The target is the small ribosomal subunit protein uS8 from Campylobacter fetus subsp. fetus, and the binder is a nanobody. Nothing here is measured in the laboratory: all structures and effects on binding are computed predictions.

Target sequence: MINDLISDGLTRIRNASMRRLDTTKLLHSNVVEATLKILANKSYIESYNVVEEGNKKFINVVLKYDERGRSVINELKRVSKPGRRVYQGRDEIKRFKNGYGTIIVSTSKGVLSNDEAHKAGVGGEVLCTVW

Starting nanobody: QVQLQESGGGLVQPGGSLTLSCAASGYGVESLMTGWFRQAPGKENEGVAAITTESGDTTYADSVKGRFTISRDNAKDTVYLRMNSLKPEDTAIYYCASLSVDYEEERLRTYWGQGTQVTVSS

Predicted structure:
Amino acid sequence: MINDLISDGLTRIRNASMRRLDTTKLLHSNVVEATLKILANKSYIESYNVVEEGNKKFINVVLKYDERGRSVINELKRVSKPGRRVYQGRDEIKRFKNGYGTIIVSTSKGVLSNDEAHKAGVGGEVLCTVW
Amino acid sequence: QVQLQESGGGLVQPGGSLTLSCAASGYGVESLMTGWFRQAPGKENEGVAAITTESGDTTYADSVKGRFTISRDNAKDTVYLRMNSLKPEDTAIYYCASLSVDYEEERLRTYWGQGTQVTVSS
Repeated sequence: MINDLISDGLTRIRNASMRRLDTTKLLHSNVVEATLKILANKSYIESYNVVEEGNKKFINVVLKYDERGRSVINELKRVSKPGRRVYQGRDEIKRFKNGYGTIIVSTSKGVLSNDEAHKAGVGGEVLCTVW
Repeated sequence: QVQLQESGGGLVQPGGSLTLSCAASGYGVESLMTGWFRQAPGKENEGVAAITTESGDTTYADSVKGRFTISRDNAKDTVYLRMNSLKPEDTAIYYCASLSVDYEEERLRTYWGQGTQVTVSS
């Protein structure tokens, strides 16, 4: 019973990172894939690729660890959920300095980080935060 | 709605210490992160330190690493900034800010305090 693929995906990443696995497999959706693109661009994961197994699509995620073998992800938090959506307006998006993390936002211009949404002058639904 | 109240600012000599407090009050919100920002005369607003609410992970500006410590007392809904080895360039108005989900408005908002003055002078 999975009615929030983003939450499911974040949980799988968190669990796999705690176990220090090299990879983990997520259920595919366009929004999950777009979220992973941002995580990869921000170096929270090494990479991802979409794979098909039978009639279903999955995403293989290659996890990233620091030189001491610790996950580069300290916290993943689902903000907006089915039944309780959370939004951020364009005037409220602020650029974070010195590693205050990343806010991932679904906007009219696609799924963007807070930095990208700020530059694009858009707000949207706050999907998750990572730091 | 959330209200943030800073306290603990003042005048101190170089090398001295101060501890700032940020007390949060309100309802209907979930704080995700609380941070300290500062603005010196003629300078842009600068992030100083932040702490996440759930995991307690901390982040510091390079200019304050090793001198400042951010901490959280969940029982009091209060975040502290312990500032040691203060320098004249630390002189600024220090603001507390909270990144919070407001469930009534269904919005992610940044709430700011009024600020507290820290002055480091010989």

The site spans several target strands and loops, mixing hydrophobic residues such as Val86, Ile103 and Trp131 with charged ones such as Glu75, Lys77 and Glu92. Numbering runs sequentially along each chain and follows no antibody scheme. Mutations are always in the binder, and each variant is built on and compared with the best design so far.

Problem. Does the Leu99Ala variant bind better or worse than the starting design?

Solution. Worse; predicted binding drops. In CDR3, Leu99 packs against target Ile103. Alanine touches Phe96 instead, and binder Ala49 loses its backbone hydrogen bond to target Tyr100. A methyl group probably fills this hydrophobic spot too poorly.

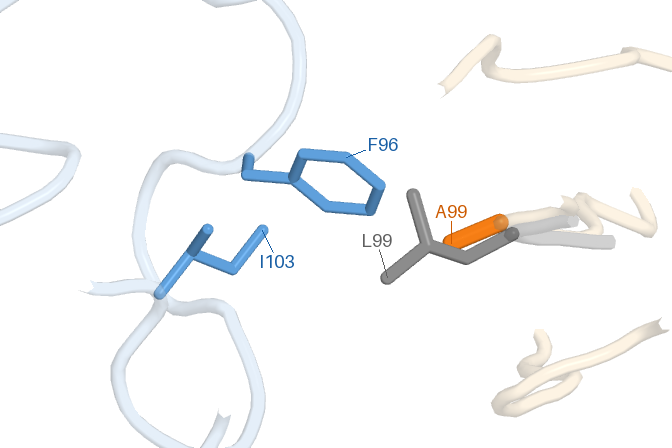
Leu99Ala near target Phe96 and Ile103, with the old side chain gray, the new one orange and target residues blue, as in all close-ups. Here and below, any dashes link polar atoms that lie close in one sampled model; the text counts only contacts that most of the models share.

Problem. Does Glu106Gly compromise recognition of the target?

Solution. No, predicted recognition improves. Either residue at this CDR3 position makes a backbone hydrogen bond with target Tyr87, so the contacts do not explain the gain. This variant becomes the best design so far.

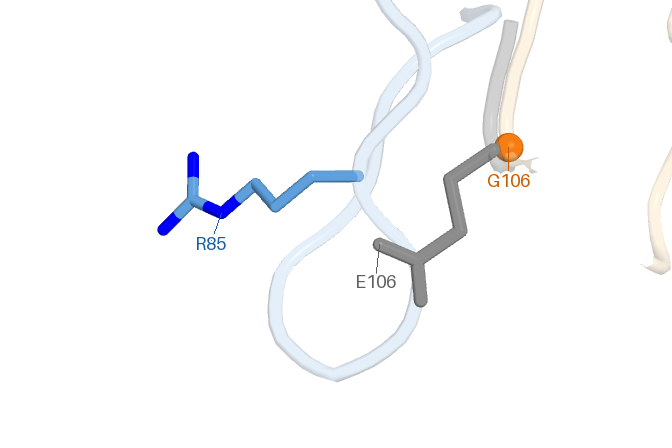
Glu106Gly near target Arg85.

Problem. How does Glu54Lys alter the interaction with the target?

Solution. The modelled interaction is essentially unaltered, and Glu54 stays. This CDR2 glutamate forms a salt bridge with target Lys77 but lies near the like charge of Glu75. Lysine merely grazes Glu75, so losing an attraction and a repulsion may cancel out.

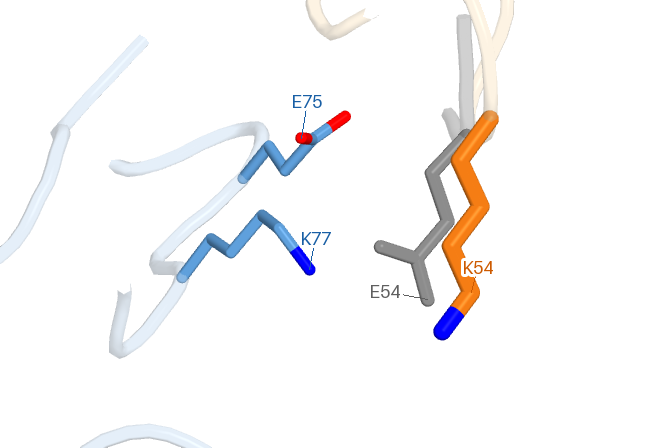
Glu54Lys near target Glu75 and Lys77.

Problem. Does Tyr103Phe + Gly106Ser bind better or worse?

Solution. Neither; predicted binding is about the same, and the pair is not kept. In CDR3, phenylalanine still rests on target Arg84 and serine preserves the backbone bond to Tyr87. Binder Val48 and Thr59 lose contacts with target Tyr100, at no evident net cost.

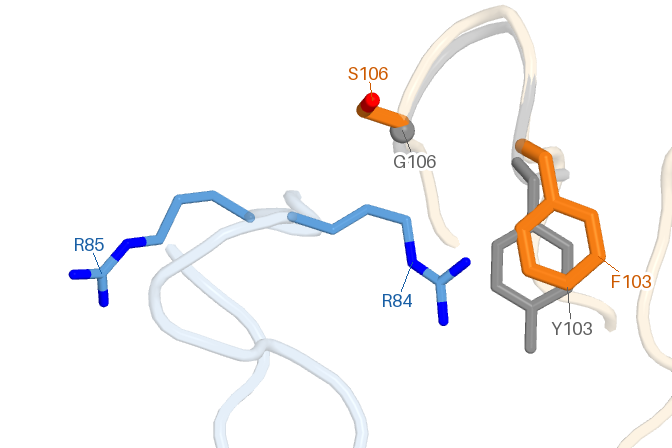
Tyr103Phe and Gly106Ser near target Arg84 and Arg85.

Problem. Is recognition compromised by Leu108Glu + Arg109Pro?

Solution. Yes, severely in the prediction, which finds no reliable binding arrangement. In CDR3, Leu108 pairs its backbone with target Tyr87 and packs against Gln88, Ile103 and Val126, while Arg109 forms a salt bridge with Glu92. Glutamate brings charge to a largely hydrophobic patch, and proline removes the positive charge and constrains the backbone. Either could be responsible.

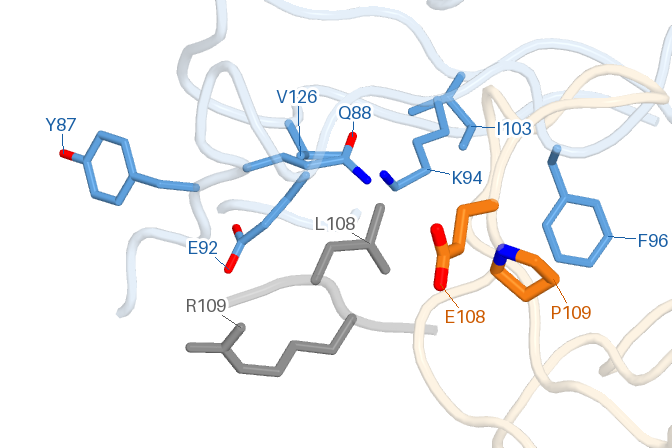
Leu108Glu and Arg109Pro laid onto the earlier pose, near target Tyr87, Gln88, Glu92, Phe96, Ile103 and Val126.

Problem. What does Leu99Trp do to the interaction?

Solution. The predicted interaction is diminished. Leu99, which in the current best design lies against target Phe96, gives way to an indole against Ile103. Since alanine also fares worse, fit probably matters more than sheer hydrophobic bulk.

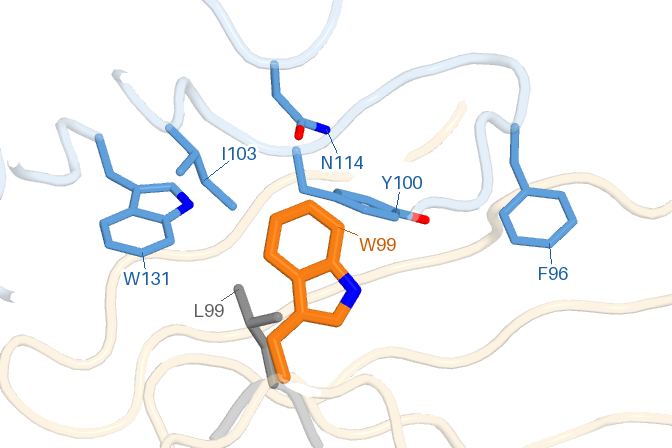
Leu99Trp near target Phe96, Tyr100, Ile103 and Trp131.

Problem. Is Arg107Tyr + Leu108Phe a better or worse binder?

Solution. Worse; computed binding falls. Tyrosine keeps Arg107's packing on target Tyr87 but gives up its salt bridge with Glu92. Phenylalanine retains Leu108's partners. The lost charge pair is a plausible cause, though the larger ring at 108 may also fit less well.

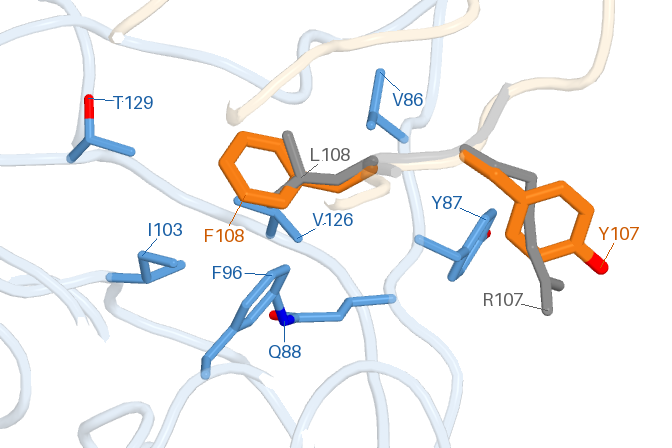
Arg107Tyr and Leu108Phe near target Tyr87, Gln88, Ile103 and Val126.

Problem. Does Gly106Gln + Thr110Tyr impair recognition?

Solution. No, recognition is predicted to improve, and both mutations are carried forward. Glutamine keeps the backbone bond to target Tyr87 and adds a hydrogen bond to the backbone of Arg85. Tyr110, also in CDR3, offers a ring to target Phe96 where threonine sat, while binder Met33 and Leu99 leave that residue. Framework Asn45 and Glu46 gain contacts along the target loop from Phe96 to Asn98. Neither mutation can be credited alone.

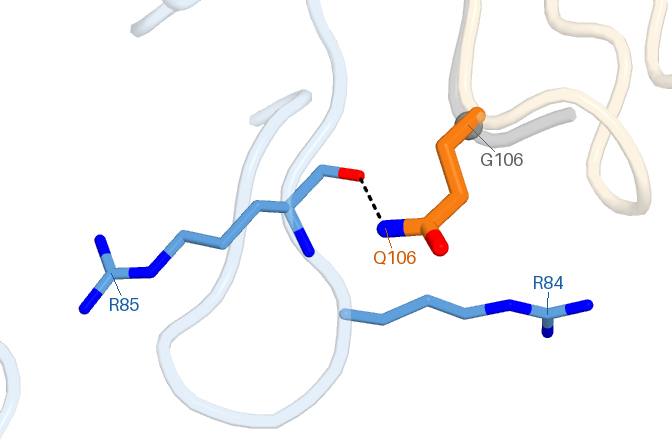
Gly106Gln near target Arg84 and Arg85.

Problem. How does Met33Phe + Leu99Asn change the interaction?

Solution. It weakens in the model. Met33 in CDR1 packs against target Tyr100 and Trp131, whereas phenylalanine keeps only Trp131. Asparagine trades Leu99's packing on Ile103 for glancing contact with it and Gln88, and framework contacts with target Phe96 and Lys97 disappear. A polar amide probably suits this spot poorly, but the two effects cannot be separated.

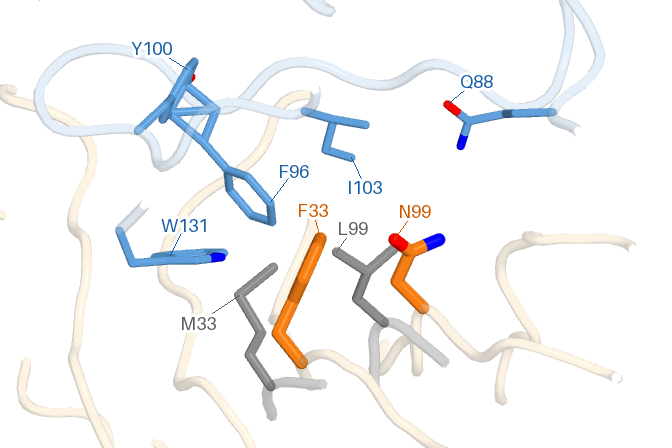
Met33Phe and Leu99Asn near target Gln88, Phe96, Tyr100, Ile103 and Trp131.

Problem. Does Asp57Ser + Val101Ile bind better or worse?

Solution. Better; predicted binding improves, making this the best design so far. In CDR2, serine still touches target Asn74 without aspartate's negative charge beside Glu75. In CDR3, isoleucine reaches Val79 as well as Val86. Binder Leu99 also gains target Trp131, though Asn45 leaves Phe96. Less repulsion and fuller packing could each contribute.

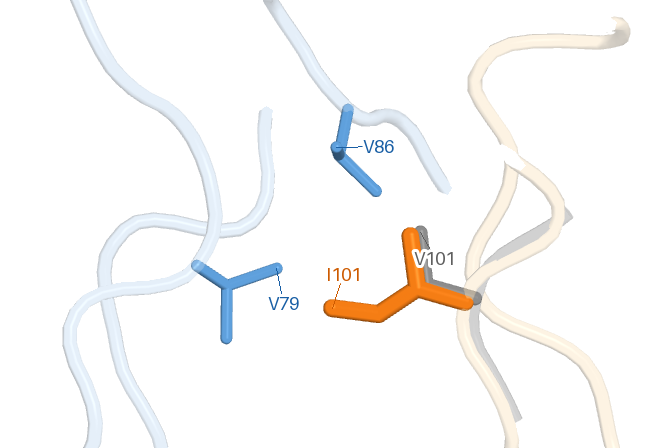
Val101Ile near target Val79 and Val86.

Problem. Does recognition suffer with Ile101Val + Arg109Leu?

Solution. No, predicted recognition is about unaffected, and the pair is not adopted. Valine loses target Val79, and leucine touches Glu92 without a salt bridge. Unless the mutations offset each other, neither lost contact seems essential, which hints that Ser57 matters in the preceding gain.

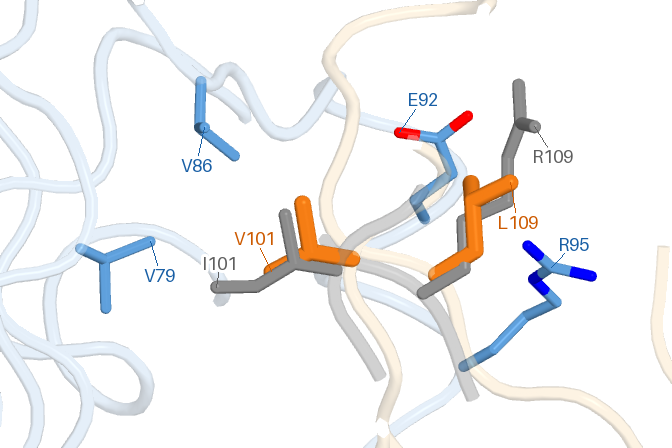
Ile101Val and Arg109Leu near target Val79, Val86, Glu92 and Arg95.

Problem. What effect does Ala50Trp + Ser57Tyr have on the interaction?

Solution. The predicted interaction is greatly diminished. The small CDR2 residues Ala50 and Ser57 sit against target Tyr100 and Asn74, respectively. Neither aromatic replacement holds a stable contact, and the nanobody docks differently, suggesting that at least one ring has no room.

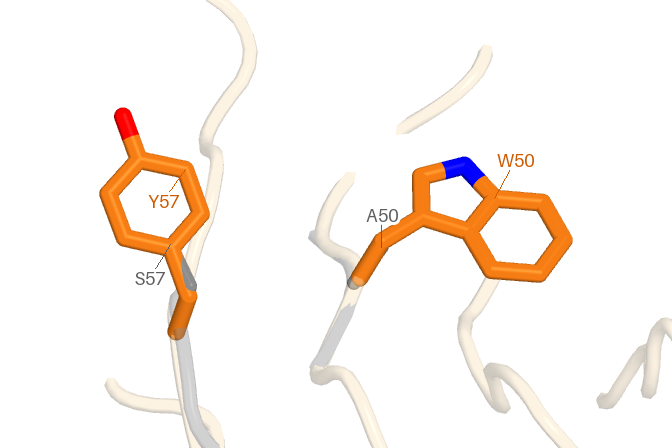
Ala50Trp and Ser57Tyr, with the earlier binder laid onto the variant's pose and no target residue near enough to draw.

Problem. Would Ser57Asn + Thr59Gly bind better or worse?

Solution. Worse; modelled binding declines. Asparagine retains target Asn74, but glycine loses Thr59's packing on Tyr100 and only brushes Gly99. Framework Glu46 and Gly47 lose their hold on target Lys97 and Asn98, although binder Asp62 gains a hydrogen bond to Asn98. Thr59 may help seat this face of the nanobody, but it is not tested alone.

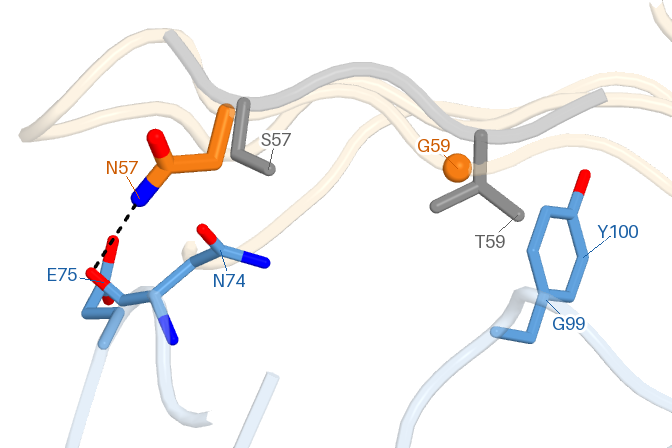
Ser57Asn and Thr59Gly near target Asn74, Glu75, Gly99 and Tyr100.

Problem. Does Tyr103Phe on its own compromise recognition?

Solution. No, computed recognition is much the same, and Tyr103 stays. Either ring packs against target Arg84, so the hydroxyl appears dispensable.

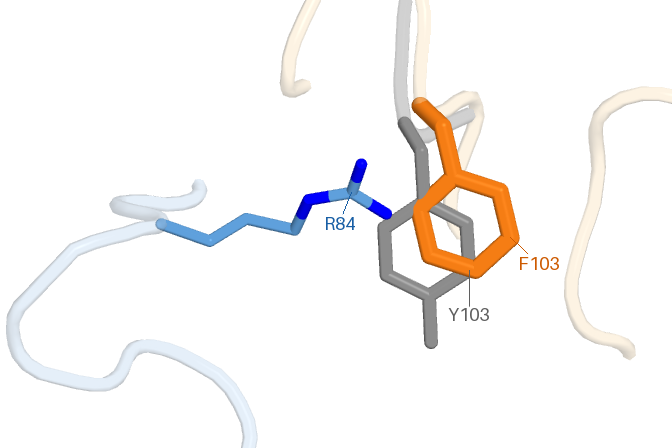
Tyr103Phe near target Arg84.

Problem. How does Leu99Ser affect the interaction?

Solution. It is predicted to diminish. Leucine packs against target Ile103 and Trp131, while serine makes no lasting contact. Binder Tyr110 also leaves target Phe96, and new contacts with Glu75 and Asn98 apparently do not compensate. Serine is probably too small and polar here.

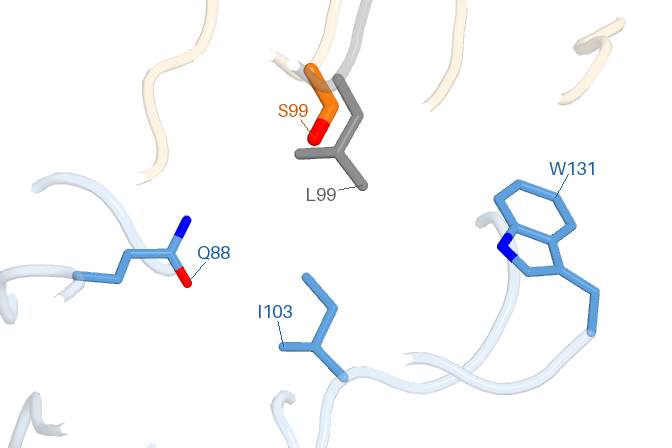
Leu99Ser near target Gln88, Ile103 and Trp131.

Problem. Does Ser55Glu bind better or worse?

Solution. Neither; predicted binding is about the same, and Ser55 stays. This CDR2 serine hydrogen-bonds to target Glu75 through backbone and side chain, whereas glutamate only rests against it. The contacts do not explain why that exchange is tolerated.

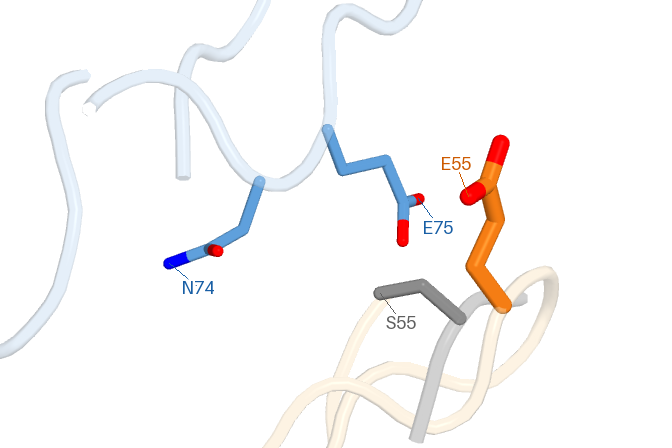
Ser55Glu near target Asn74 and Glu75.

Problem. Is recognition impaired by Leu99Tyr?

Solution. Yes, predicted recognition is badly compromised. Tyrosine keeps no consistent contact in place of leucine's packing on target Ile103 and Trp131. The nanobody shifts, and framework Phe37 and Glu46 lose contacts with the loop from Phe96 to Asn98. Shape is the likely problem, since size alone cannot explain why the larger tryptophan costs less in an earlier design.

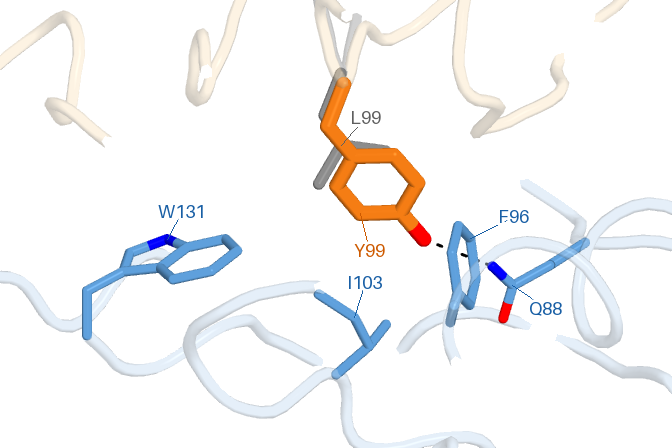
Leu99Tyr near target Gln88, Phe96, Ile103 and Trp131.

Problem. How does Met33Gln + Arg107Gln alter the interaction?

Solution. The predicted interaction is sharply diminished, with no dependable docking arrangement. Met33 packs against target Trp131, and Arg107 lies on Tyr87 while pairing with Glu92. Glutamine makes the first position polar and the second uncharged, and either change could be to blame.

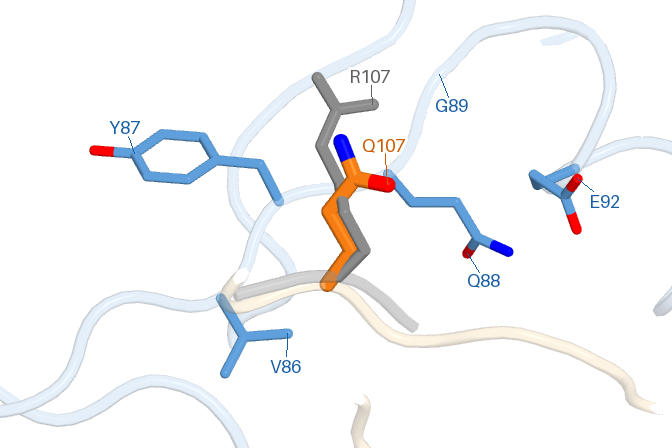
Arg107Gln near target Val86, Tyr87, Gln88, Gly89 and Glu92.

The best design overall carries Asp57Ser + Val101Ile + Glu106Gln + Thr110Tyr. It is predicted to bind far better than the starting nanobody, with a confidently modelled interface.

Final nanobody: QVQLQESGGGLVQPGGSLTLSCAASGYGVESLMTGWFRQAPGKENEGVAAITTESGSTTYADSVKGRFTISRDNAKDTVYLRMNSLKPEDTAIYYCASLSIDYEEQRLRYYWGQGTQVTVSS

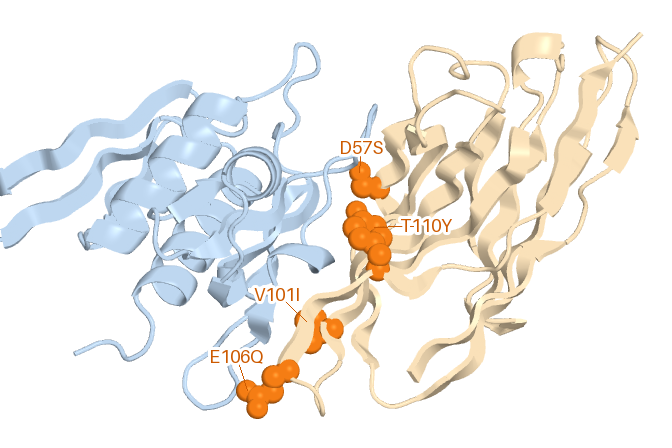
The final complex, with the target pale blue, the binder pale orange and side chains that differ from the start as orange spheres.

For this target, the predictions favor a well-fitted hydrophobic contact from CDR3. The clearest preference is leucine at binder position 99, against target Ile103 and Trp131; the smaller, polar and aromatic replacements all fare worse. Paired mutations give less certain support for Leu108 against Ile103 and Val126, Met33 against Trp131, and a positive Arg107 beside Glu92. Backbone bonds from positions 106 and 108 hold target Tyr87, and the favored Gln106 and Tyr110 engage Arg85 and Phe96.

In CDR2, the predictions favor small, uncharged residues at 50 and 57 and retaining Thr59, with the framework lying along the target loop from Phe96 to Tyr100. Binder positions 54, 55, 101, 103 and 109 tolerate the lysine, glutamate, valine, phenylalanine and leucine tried there, respectively. The changes to avoid are replacing Leu99, crowding CDR2 with large rings, combining charge at 108 with proline at 109, and removing the charge at 107.